The target was the copper chaperone CopZ from Actinomycetes.

Target sequence: MNTATYKVTGMTCNGCANKVKNLLSELDGVDAVEVDLAAGRATLRASRGIDEARVVETLEEAGYEAARA

Starting antibody Fv, numbered sequentially along each chain: VH: QVQLVESGGGVVRPGRSLRLSCAASGFTVIDFSMNWVRQAPGKGLEWVAYILAKGNYVYYRDSVKGRFTISRDDSKNTLYLQMNSLRTEDTAVYYCARRPKLRPGQPLTPGDQEVWGLGTTVTVSS VL: DIVMTQSPLSLSVTPGEPASISCRSSQSLLLGGFLYLLDWYLQKPGHSPQLLIYLASNRDSGVPDRFSGSGSGTEYTLKISRVEAEDVGVYYCMQARHSPRTFGQGTKLEIK

Folding the sequences together gives this model.
Amino acid sequence: MNTATYKVTGMTCNGCANKVKNLLSELDGVDAVEVDLAAGRATLRASRGIDEARVVETLEEAGYEAARA
Amino acid sequence: QVQLVESGGGVVRPGRSLRLSCAASGFTVIDFSMNWVRQAPGKGLEWVAYILAKGNYVYYRDSVKGRFTISRDDSKNTLYLQMNSLRTEDTAVYYCARRPKLRPGQPLTPGDQEVWGLGTTVTVSS
Amino acid sequence: DIVMTQSPLSLSVTPGEPASISCRSSQSLLLGGFLYLLDWYLQKPGHSPQLLIYLASNRDSGVPDRFSGSGSGTEYTLKISRVEAEDVGVYYCMQARHSPRTFGQGTKLEIK
């Protein structure tokens, strides 16, 4: 069970947090996503490991910046 | 004012190496995701490599993995493509491109839009 | 790799008339239920490519209103409401939903 937290810049409202959750939940191998809007963080749990580059790229395509926390 | 200038192309035999440079001005390279895209004579566009903003995450098309390396030097504000073990099918014009910074629901500003260089020609022939 | 198929491959248009170019992907380009990871590019003769449309329907800065993009899932369309002489060139769609990024084969637009 792999868990990783990312700092996500650009989330300004609950709508943005829900969109980030939806985007990340569709990535291969991701089992769960929790988004903390106030902290600007998203936490992913993946049973088969996390493709960190794919996470960052996916958020970039939606207009958010992300880095491993 | 934002500009990308490629250099380092040339004519080489198969199996040799070339290093392409993409000098940036008017913006800071590390702040944007950057690409190399190529176009063989008379052919369409083909994505080659991608380096993400502010990080070291890189992607390559399968046909160049293990032979090509994308990198940047922040002190010189320059993107590179090191091309080893060149093949005739690598013959193309190579473009350097800056990926735009996208924002949900907002139009792009001129400062964040996509920018392309003019390209540099690589010819691999025996 | 995701195959992007453009239609038509060549288009000859009278100035002032509309043009439409389609792009079909071998898999859906939708992500998160709302994000369509499809861009359109124009390469004018003798020039580098330029971005026209990003995320299926958003015009890049400085792109005229006569260009519009639409589509969903596996089918996307670029429309030019009234073609002008400066619109001549090759149009490419490009997907970013699946690694690696892939372009369509291009559509050459000419004025007749």

All structures below were computed models, and all effects on binding were predicted from them rather than measured.

Round 1 tested light-chain R101N, and predicted affinity declined from that of the starting design, which remained the template, the best design so far. Arg101, in CDR-L3, had formed salt bridges with target Glu57 and Glu61, while the asparagine could not be placed reliably. A short, neutral amide was probably a poor replacement for a long cation facing this acidic helix.

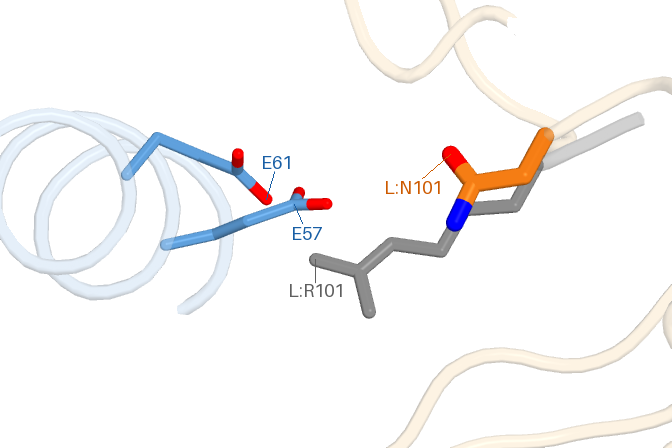
Light-chain R101N beside target Glu57 and Glu61, with the old side chain gray, the new one orange and target residues blue. Each close-up shows one of several predicted models, with close polar atoms joined by dashes; the text counts only contacts that most of the models share.

Round 2 combined heavy-chain P104V with light-chain H98R, and predicted binding moved upward. Val104 kept proline's packing against target Gly63 and Tyr64 and added a backbone-to-backbone hydrogen bond with Gly63; unlike proline, valine has an amide hydrogen to donate. His98 had only grazed target Arg54, whereas Arg98 formed a salt bridge with target Asp28. Both substitutions entered the template, and neither could be credited alone.

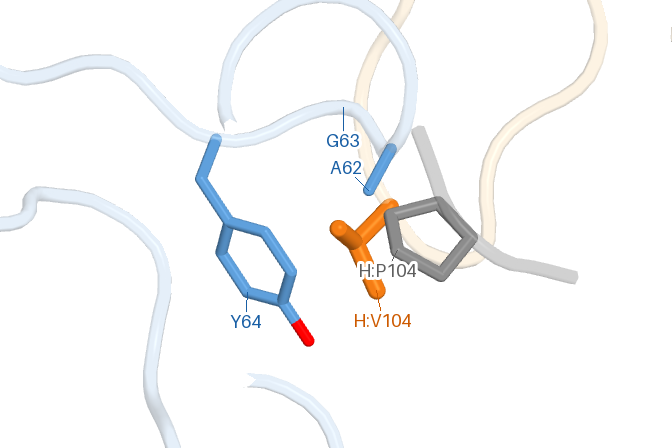
Heavy-chain P104V with target Ala62, Gly63 and Tyr64.

With heavy-chain V104P and light-chain R98Q in round 3, the modelled association seemed to hold. Pro104 still lay against target Gly63 and Tyr64 but lost the hydrogen bond, and Gln98 exchanged the bridge to target Asp28 for a faint contact with Arg54. Since removing these polar bonds cost so little, they could not readily explain the previous gain. The template kept Val104 and Arg98.

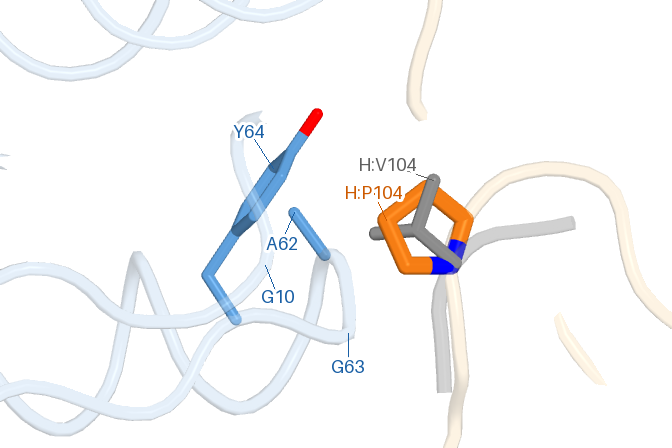
Heavy-chain V104P with target Gly10, Ala62, Gly63 and Tyr64.

In round 4, heavy-chain Y57P produced no real departure from the template's predicted affinity. In this comparison the CDR-H2 tyrosine packed only against target Ala53, and proline did the same. A small nonpolar ring apparently covered that alanine adequately, although Tyr57 was retained.

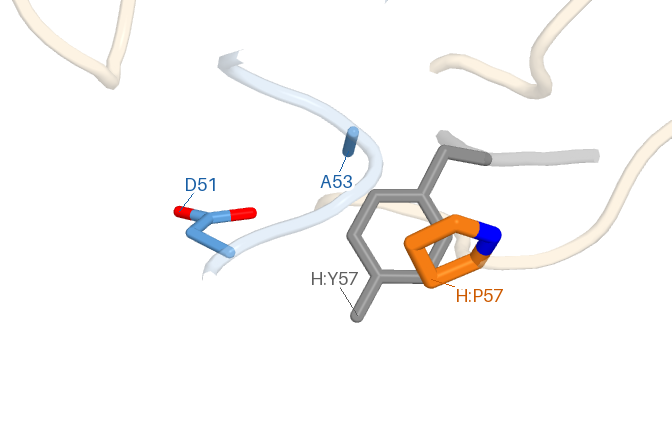
Heavy-chain Y57P near target Asp51 and Ala53.

Round 5 brought heavy-chain L102P, and computed binding moved in neither direction. Leucine and proline alike merely skimmed target Glu60, Glu61 and Gly63. This CDR-H3 side chain seemed to contribute little to the interface, and the template stayed as it was.

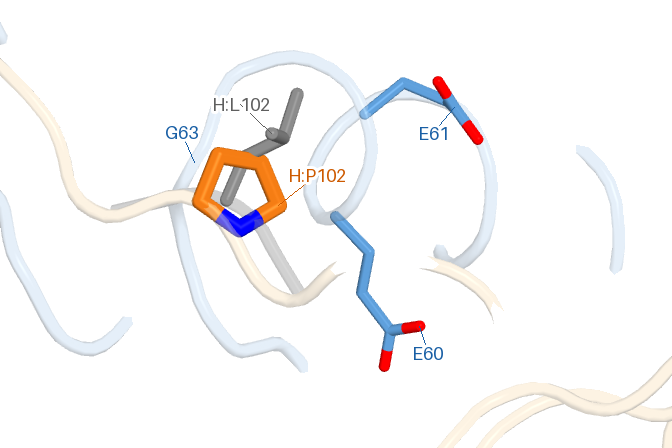
Heavy-chain L102P near target Glu60, Glu61 and Gly63.

With light-chain A96L in round 6, the predicted association seemed to improve. Ala96 had scarcely reached target Glu61, whereas Leu96 hydrogen-bonded through its backbone to target Arg54. Light-chain Leu31 also gained packing against target Leu27. A leucine side chain cannot form hydrogen bonds, so its bulk may have helped by settling the light-chain loops against the target. Leu96 was carried forward.

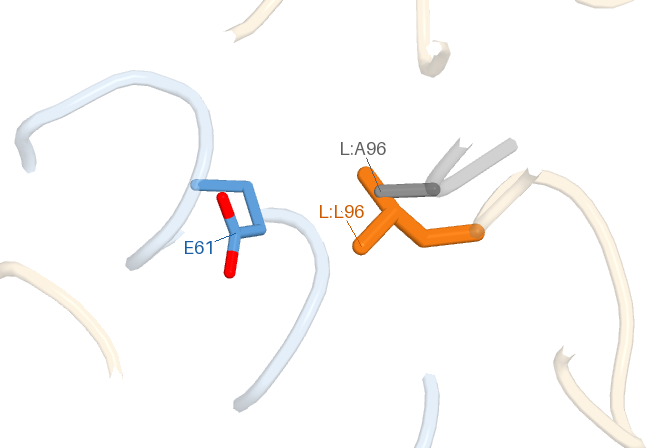
Light-chain A96L beside target Glu61.

Round 7 tested light-chain G32N, and predicted affinity fell far below that of the template. Asn32 preserved glycine's backbone hydrogen bond to target Glu26 and added packing against target Asn22 and Leu23, while light-chain Leu31 lost its contact with target Leu27. These changes hardly explained so large a decline. CDR-L1 may have needed glycine's small size or backbone freedom this close to the helix, and Gly32 stayed.

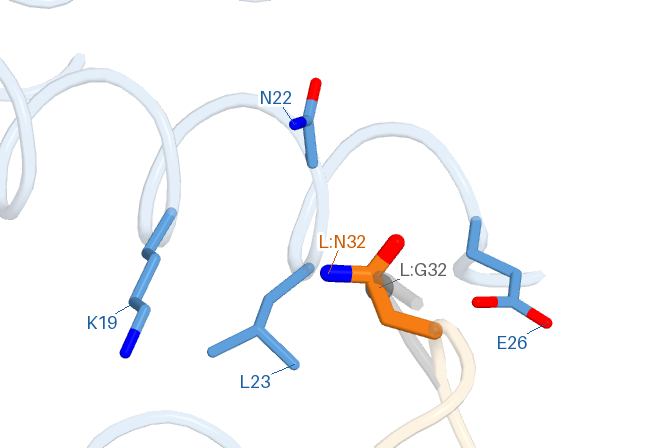
Light-chain G32N with target Lys19, Asn22, Leu23 and Glu26.

For heavy-chain A53D in round 8, predicted binding stayed level. Alanine had made marginal contact with target Glu60, and aspartate put a like charge near it, a repulsion that solvent may have screened. Light-chain Leu31 again lost target Leu27, which suggested that this loss alone had not caused the fall in round 7. The substitution was not adopted.

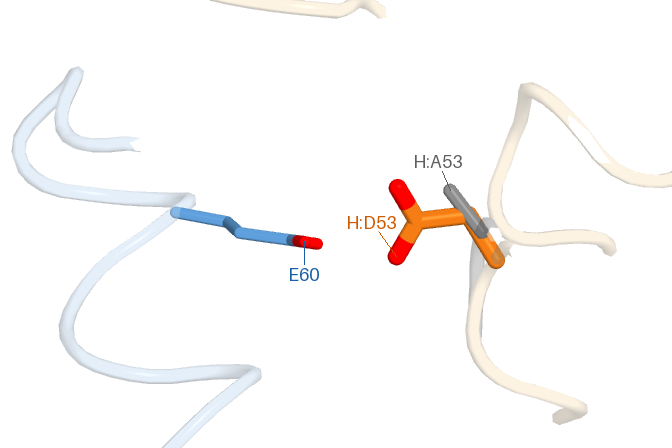
Heavy-chain A53D beside target Glu60.

With heavy-chain Y57R in round 9, the modelled association seemed to deteriorate. In the current template, Tyr57 hydrogen-bonded to target Glu52 and packed against Glu52, Ala53 and Val56. Arginine kept only the Ala53 contact and added a salt bridge to target Asp51, while light-chain Leu31 parted from target Leu27. Because proline had been tolerated, the likelier problem was a long, charged side chain on a partly nonpolar patch, more than the missing aromatic ring. Tyr57 remained.

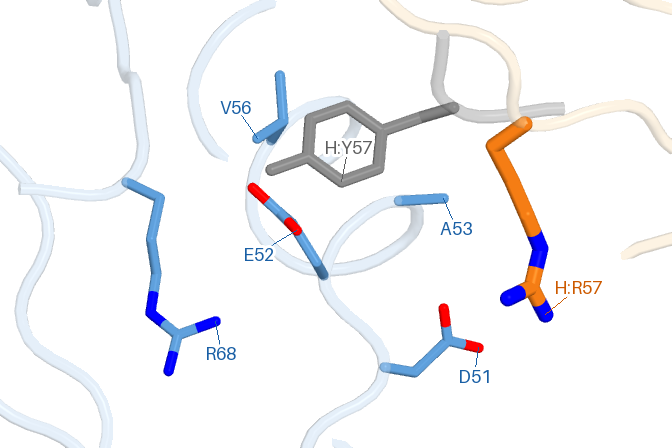
Heavy-chain Y57R with target Asp51, Glu52, Ala53, Val56 and Arg68.

In round 10, light-chain R98K left predicted affinity about equal to the template's. Arginine's salt bridge to target Asp28 gave way to glancing contacts with Asp28 and Arg54, and light-chain Leu31 lost its packing with target Leu27. As in round 3, the bridge looked dispensable, though the template kept Arg98.

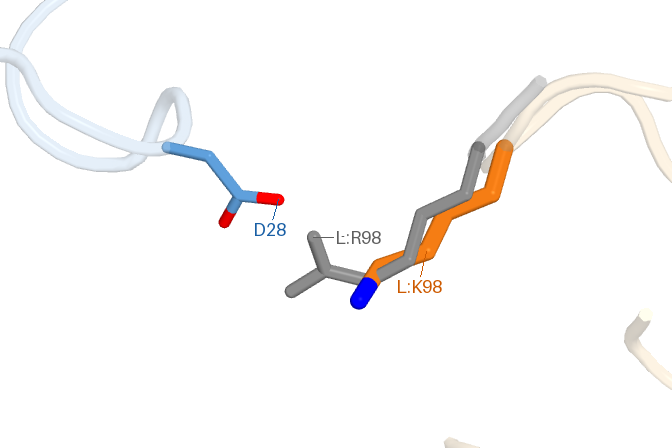
Light-chain R98K beside target Asp28.

Round 11 introduced heavy-chain A53G, and computed binding shifted neither up nor down. Alanine's slight touch on target Glu60 disappeared, and glycine made no lasting contact. Together with the aspartate result, this suggested a permissive position. The template was unchanged.

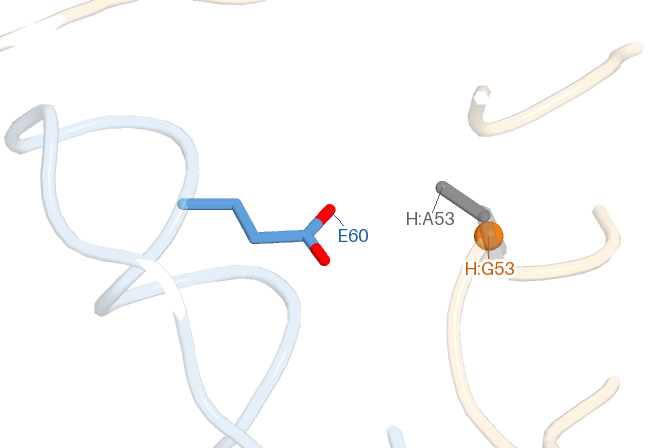
Heavy-chain A53G near target Glu60.

With heavy-chain Y57F in round 12, the predicted association appeared to hold. Phenylalanine, lacking the hydroxyl, lost the hydrogen bond to target Glu52. It also gave up target Val56 but still rested against Glu52 and Ala53. The hydrogen bond therefore seemed optional, consistent with a site content with uncharged packing. Tyrosine stayed in the template.

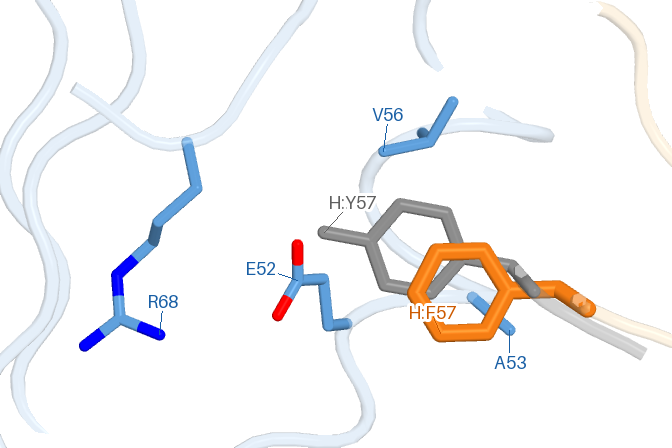
Heavy-chain Y57F with target Glu52, Ala53, Val56 and Arg68.

Round 13 paired heavy-chain R99H with light-chain L31Y, and predicted affinity declined from the template. His99 replaced arginine's salt bridge to target Glu61 with a hydrogen bond and packing. Tyr31 retained leucine's contacts with target Leu23, Glu26 and Thr58, lost Leu27, and hydrogen-bonded to the Leu23 backbone. Elsewhere, light-chain Arg97 gained a salt bridge to target Glu26, and light-chain Leu96 lost its backbone bond to target Arg54. Weaker charge pairing, the bulkier ring at position 31, or both could have been responsible. Neither substitution was kept.

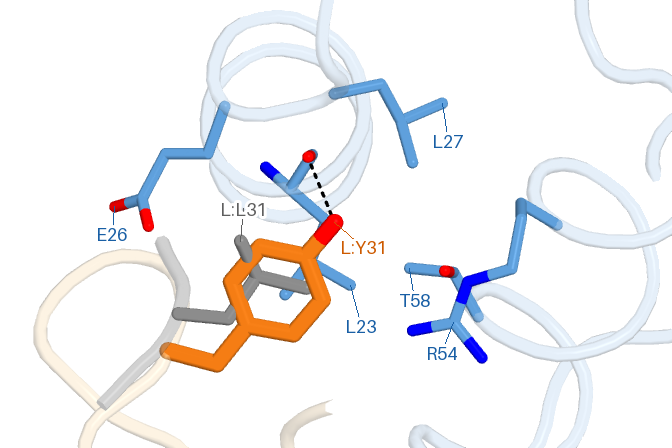
Light-chain L31Y with target Leu23, Glu26, Leu27, Arg54 and Thr58.

For heavy-chain P100L in round 14, the direction of predicted binding was upward. Neither residue made sustained contact with the target, and heavy-chain Leu102 lost its packing against target Glu61, so the contacts did not explain the gain. Releasing proline's backbone constraint may have let CDR-H3 adopt a more suitable shape. Leu100 joined the template.

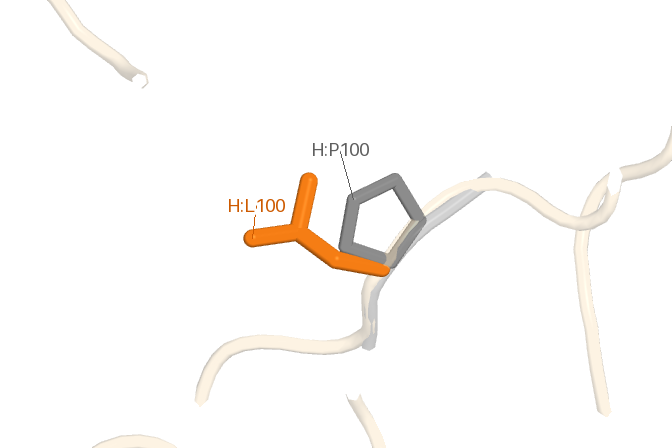
Heavy-chain P100L, with no target residue close enough to be drawn.

With heavy-chain L52V in round 15, the modelled association seemed unchanged. Leucine had covered target Ala53, Val56 and Glu57, and the shorter valine no longer reached Glu57. Heavy-chain Tyr59 picked up packing and a hydrogen bond with that glutamate while losing its bond to the backbone of target Arg54, and heavy-chain Tyr50 gained a hydrogen bond to target Glu60. The neighbours may thus have compensated. Leu52 was retained.

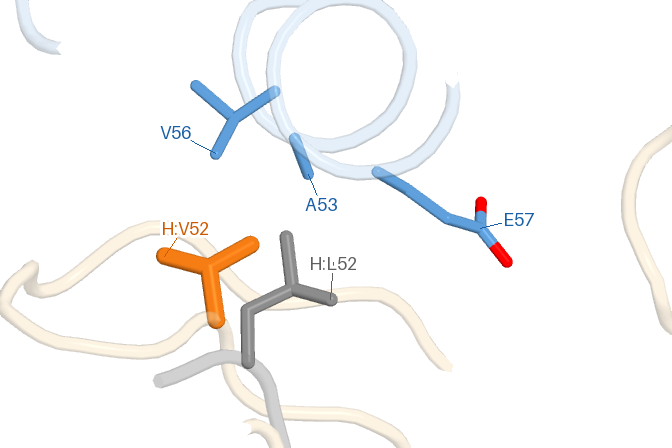
Heavy-chain L52V with target Ala53, Val56 and Glu57.

Round 16 combined heavy-chain Y59V with light-chain L31Y, and predicted affinity dropped below the template's. Tyr59 had packed against target Ala53 and hydrogen-bonded to the Arg54 backbone, whereas valine made no stable contact. Tyr31 kept leucine's contacts with target Leu23 and Glu26, adding Thr58 and a bond to the Leu23 backbone, and light-chain Arg97 again bridged to target Glu26. Losing Tyr59 was a plausible cost, but L31Y had now appeared in two declining pairs without being tested alone. Both substitutions were discarded.

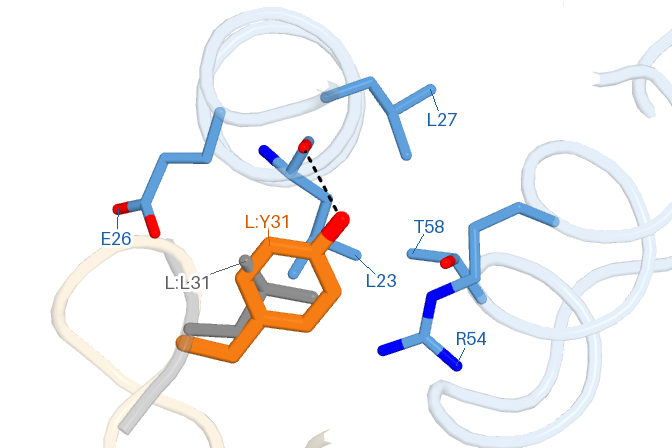
Light-chain L31Y among target Leu23, Glu26, Leu27, Arg54 and Thr58.

Round 17 tested light-chain L96R, and computed binding moved downward. In this template Leu96 packed against target Glu61, and arginine kept that packing while adding a salt bridge. The glutamate already had a partner in heavy-chain Arg99, however, so another cation may have crowded the site or cost more to strip of water than it repaid. Leu96 stayed.

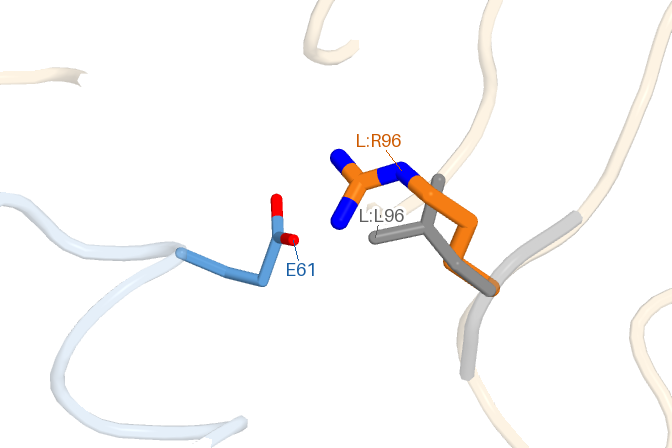
Light-chain L96R beside target Glu61.

With light-chain L30V in round 18, the predicted association seemed to hold. Both side chains only brushed target Glu26, and although light-chain Leu31 gained packing against target Thr58, no clear benefit followed. Position 30 appeared peripheral, and the template kept its leucine.

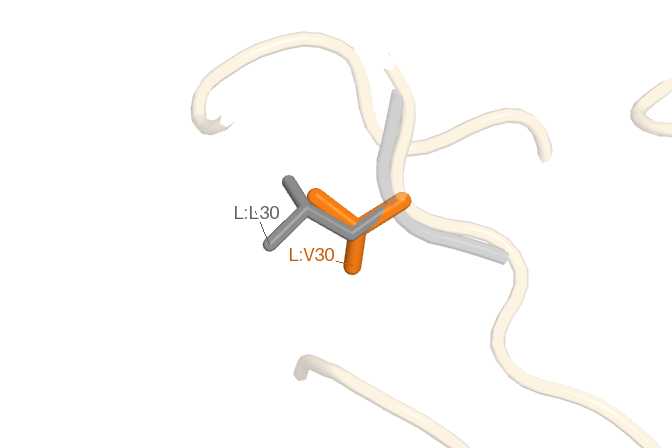
Light-chain L30V, with no target residue near enough to be drawn.

The best design overall was the template left by round 14, carrying heavy-chain P100L/P104V and light-chain A96L/H98R. It was predicted to bind far better than the starting design, and its interface was modelled with confidence.

Final sequence: VH: QVQLVESGGGVVRPGRSLRLSCAASGFTVIDFSMNWVRQAPGKGLEWVAYILAKGNYVYYRDSVKGRFTISRDDSKNTLYLQMNSLRTEDTAVYYCARRLKLRVGQPLTPGDQEVWGLGTTVTVSS VL: DIVMTQSPLSLSVTPGEPASISCRSSQSLLLGGFLYLLDWYLQKPGHSPQLLIYLASNRDSGVPDRFSGSGSGTEYTLKISRVEAEDVGVYYCMQLRRSPRTFGQGTKLEIK

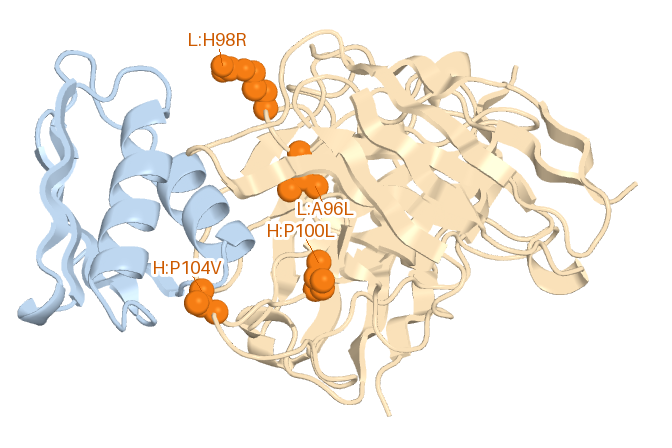
The whole final complex, with the target pale blue, the binder pale orange and side chains that differ from the start as orange spheres.

Taken together, the predictions favored a binder that met the target's acidic helix with well-placed arginines: light-chain Arg101 at target Glu57 and, on less direct evidence, heavy-chain Arg99 at target Glu61. Around these they favored uncharged packing. Light-chain Leu96 lay against target Glu61, while heavy-chain Tyr50, Leu52, Tyr57 and Tyr59 covered the target from Glu52 to Glu57, with some nonpolar alternatives tolerated at heavy-chain positions 52 and 57. On the other helix, light-chain Leu31, Phe34 and Leu35 gathered around target Leu23, and glycine was strongly preferred to asparagine at light-chain position 32. In CDR-H3, leucine was favored over proline at position 100 despite making no steady contact, whereas the separate benefits of heavy-chain Val104 and light-chain Arg98 remained uncertain.

The predictions argued against enlarging light-chain Gly32, replacing light-chain Arg101 with a short neutral residue, and placing arginine at heavy-chain 57 or light-chain 96. They also disfavored light-chain L31Y together with either heavy-chain R99H or Y59V. Even on this acidic surface, an added salt bridge did not ensure better predicted binding where an uncharged side chain already fitted.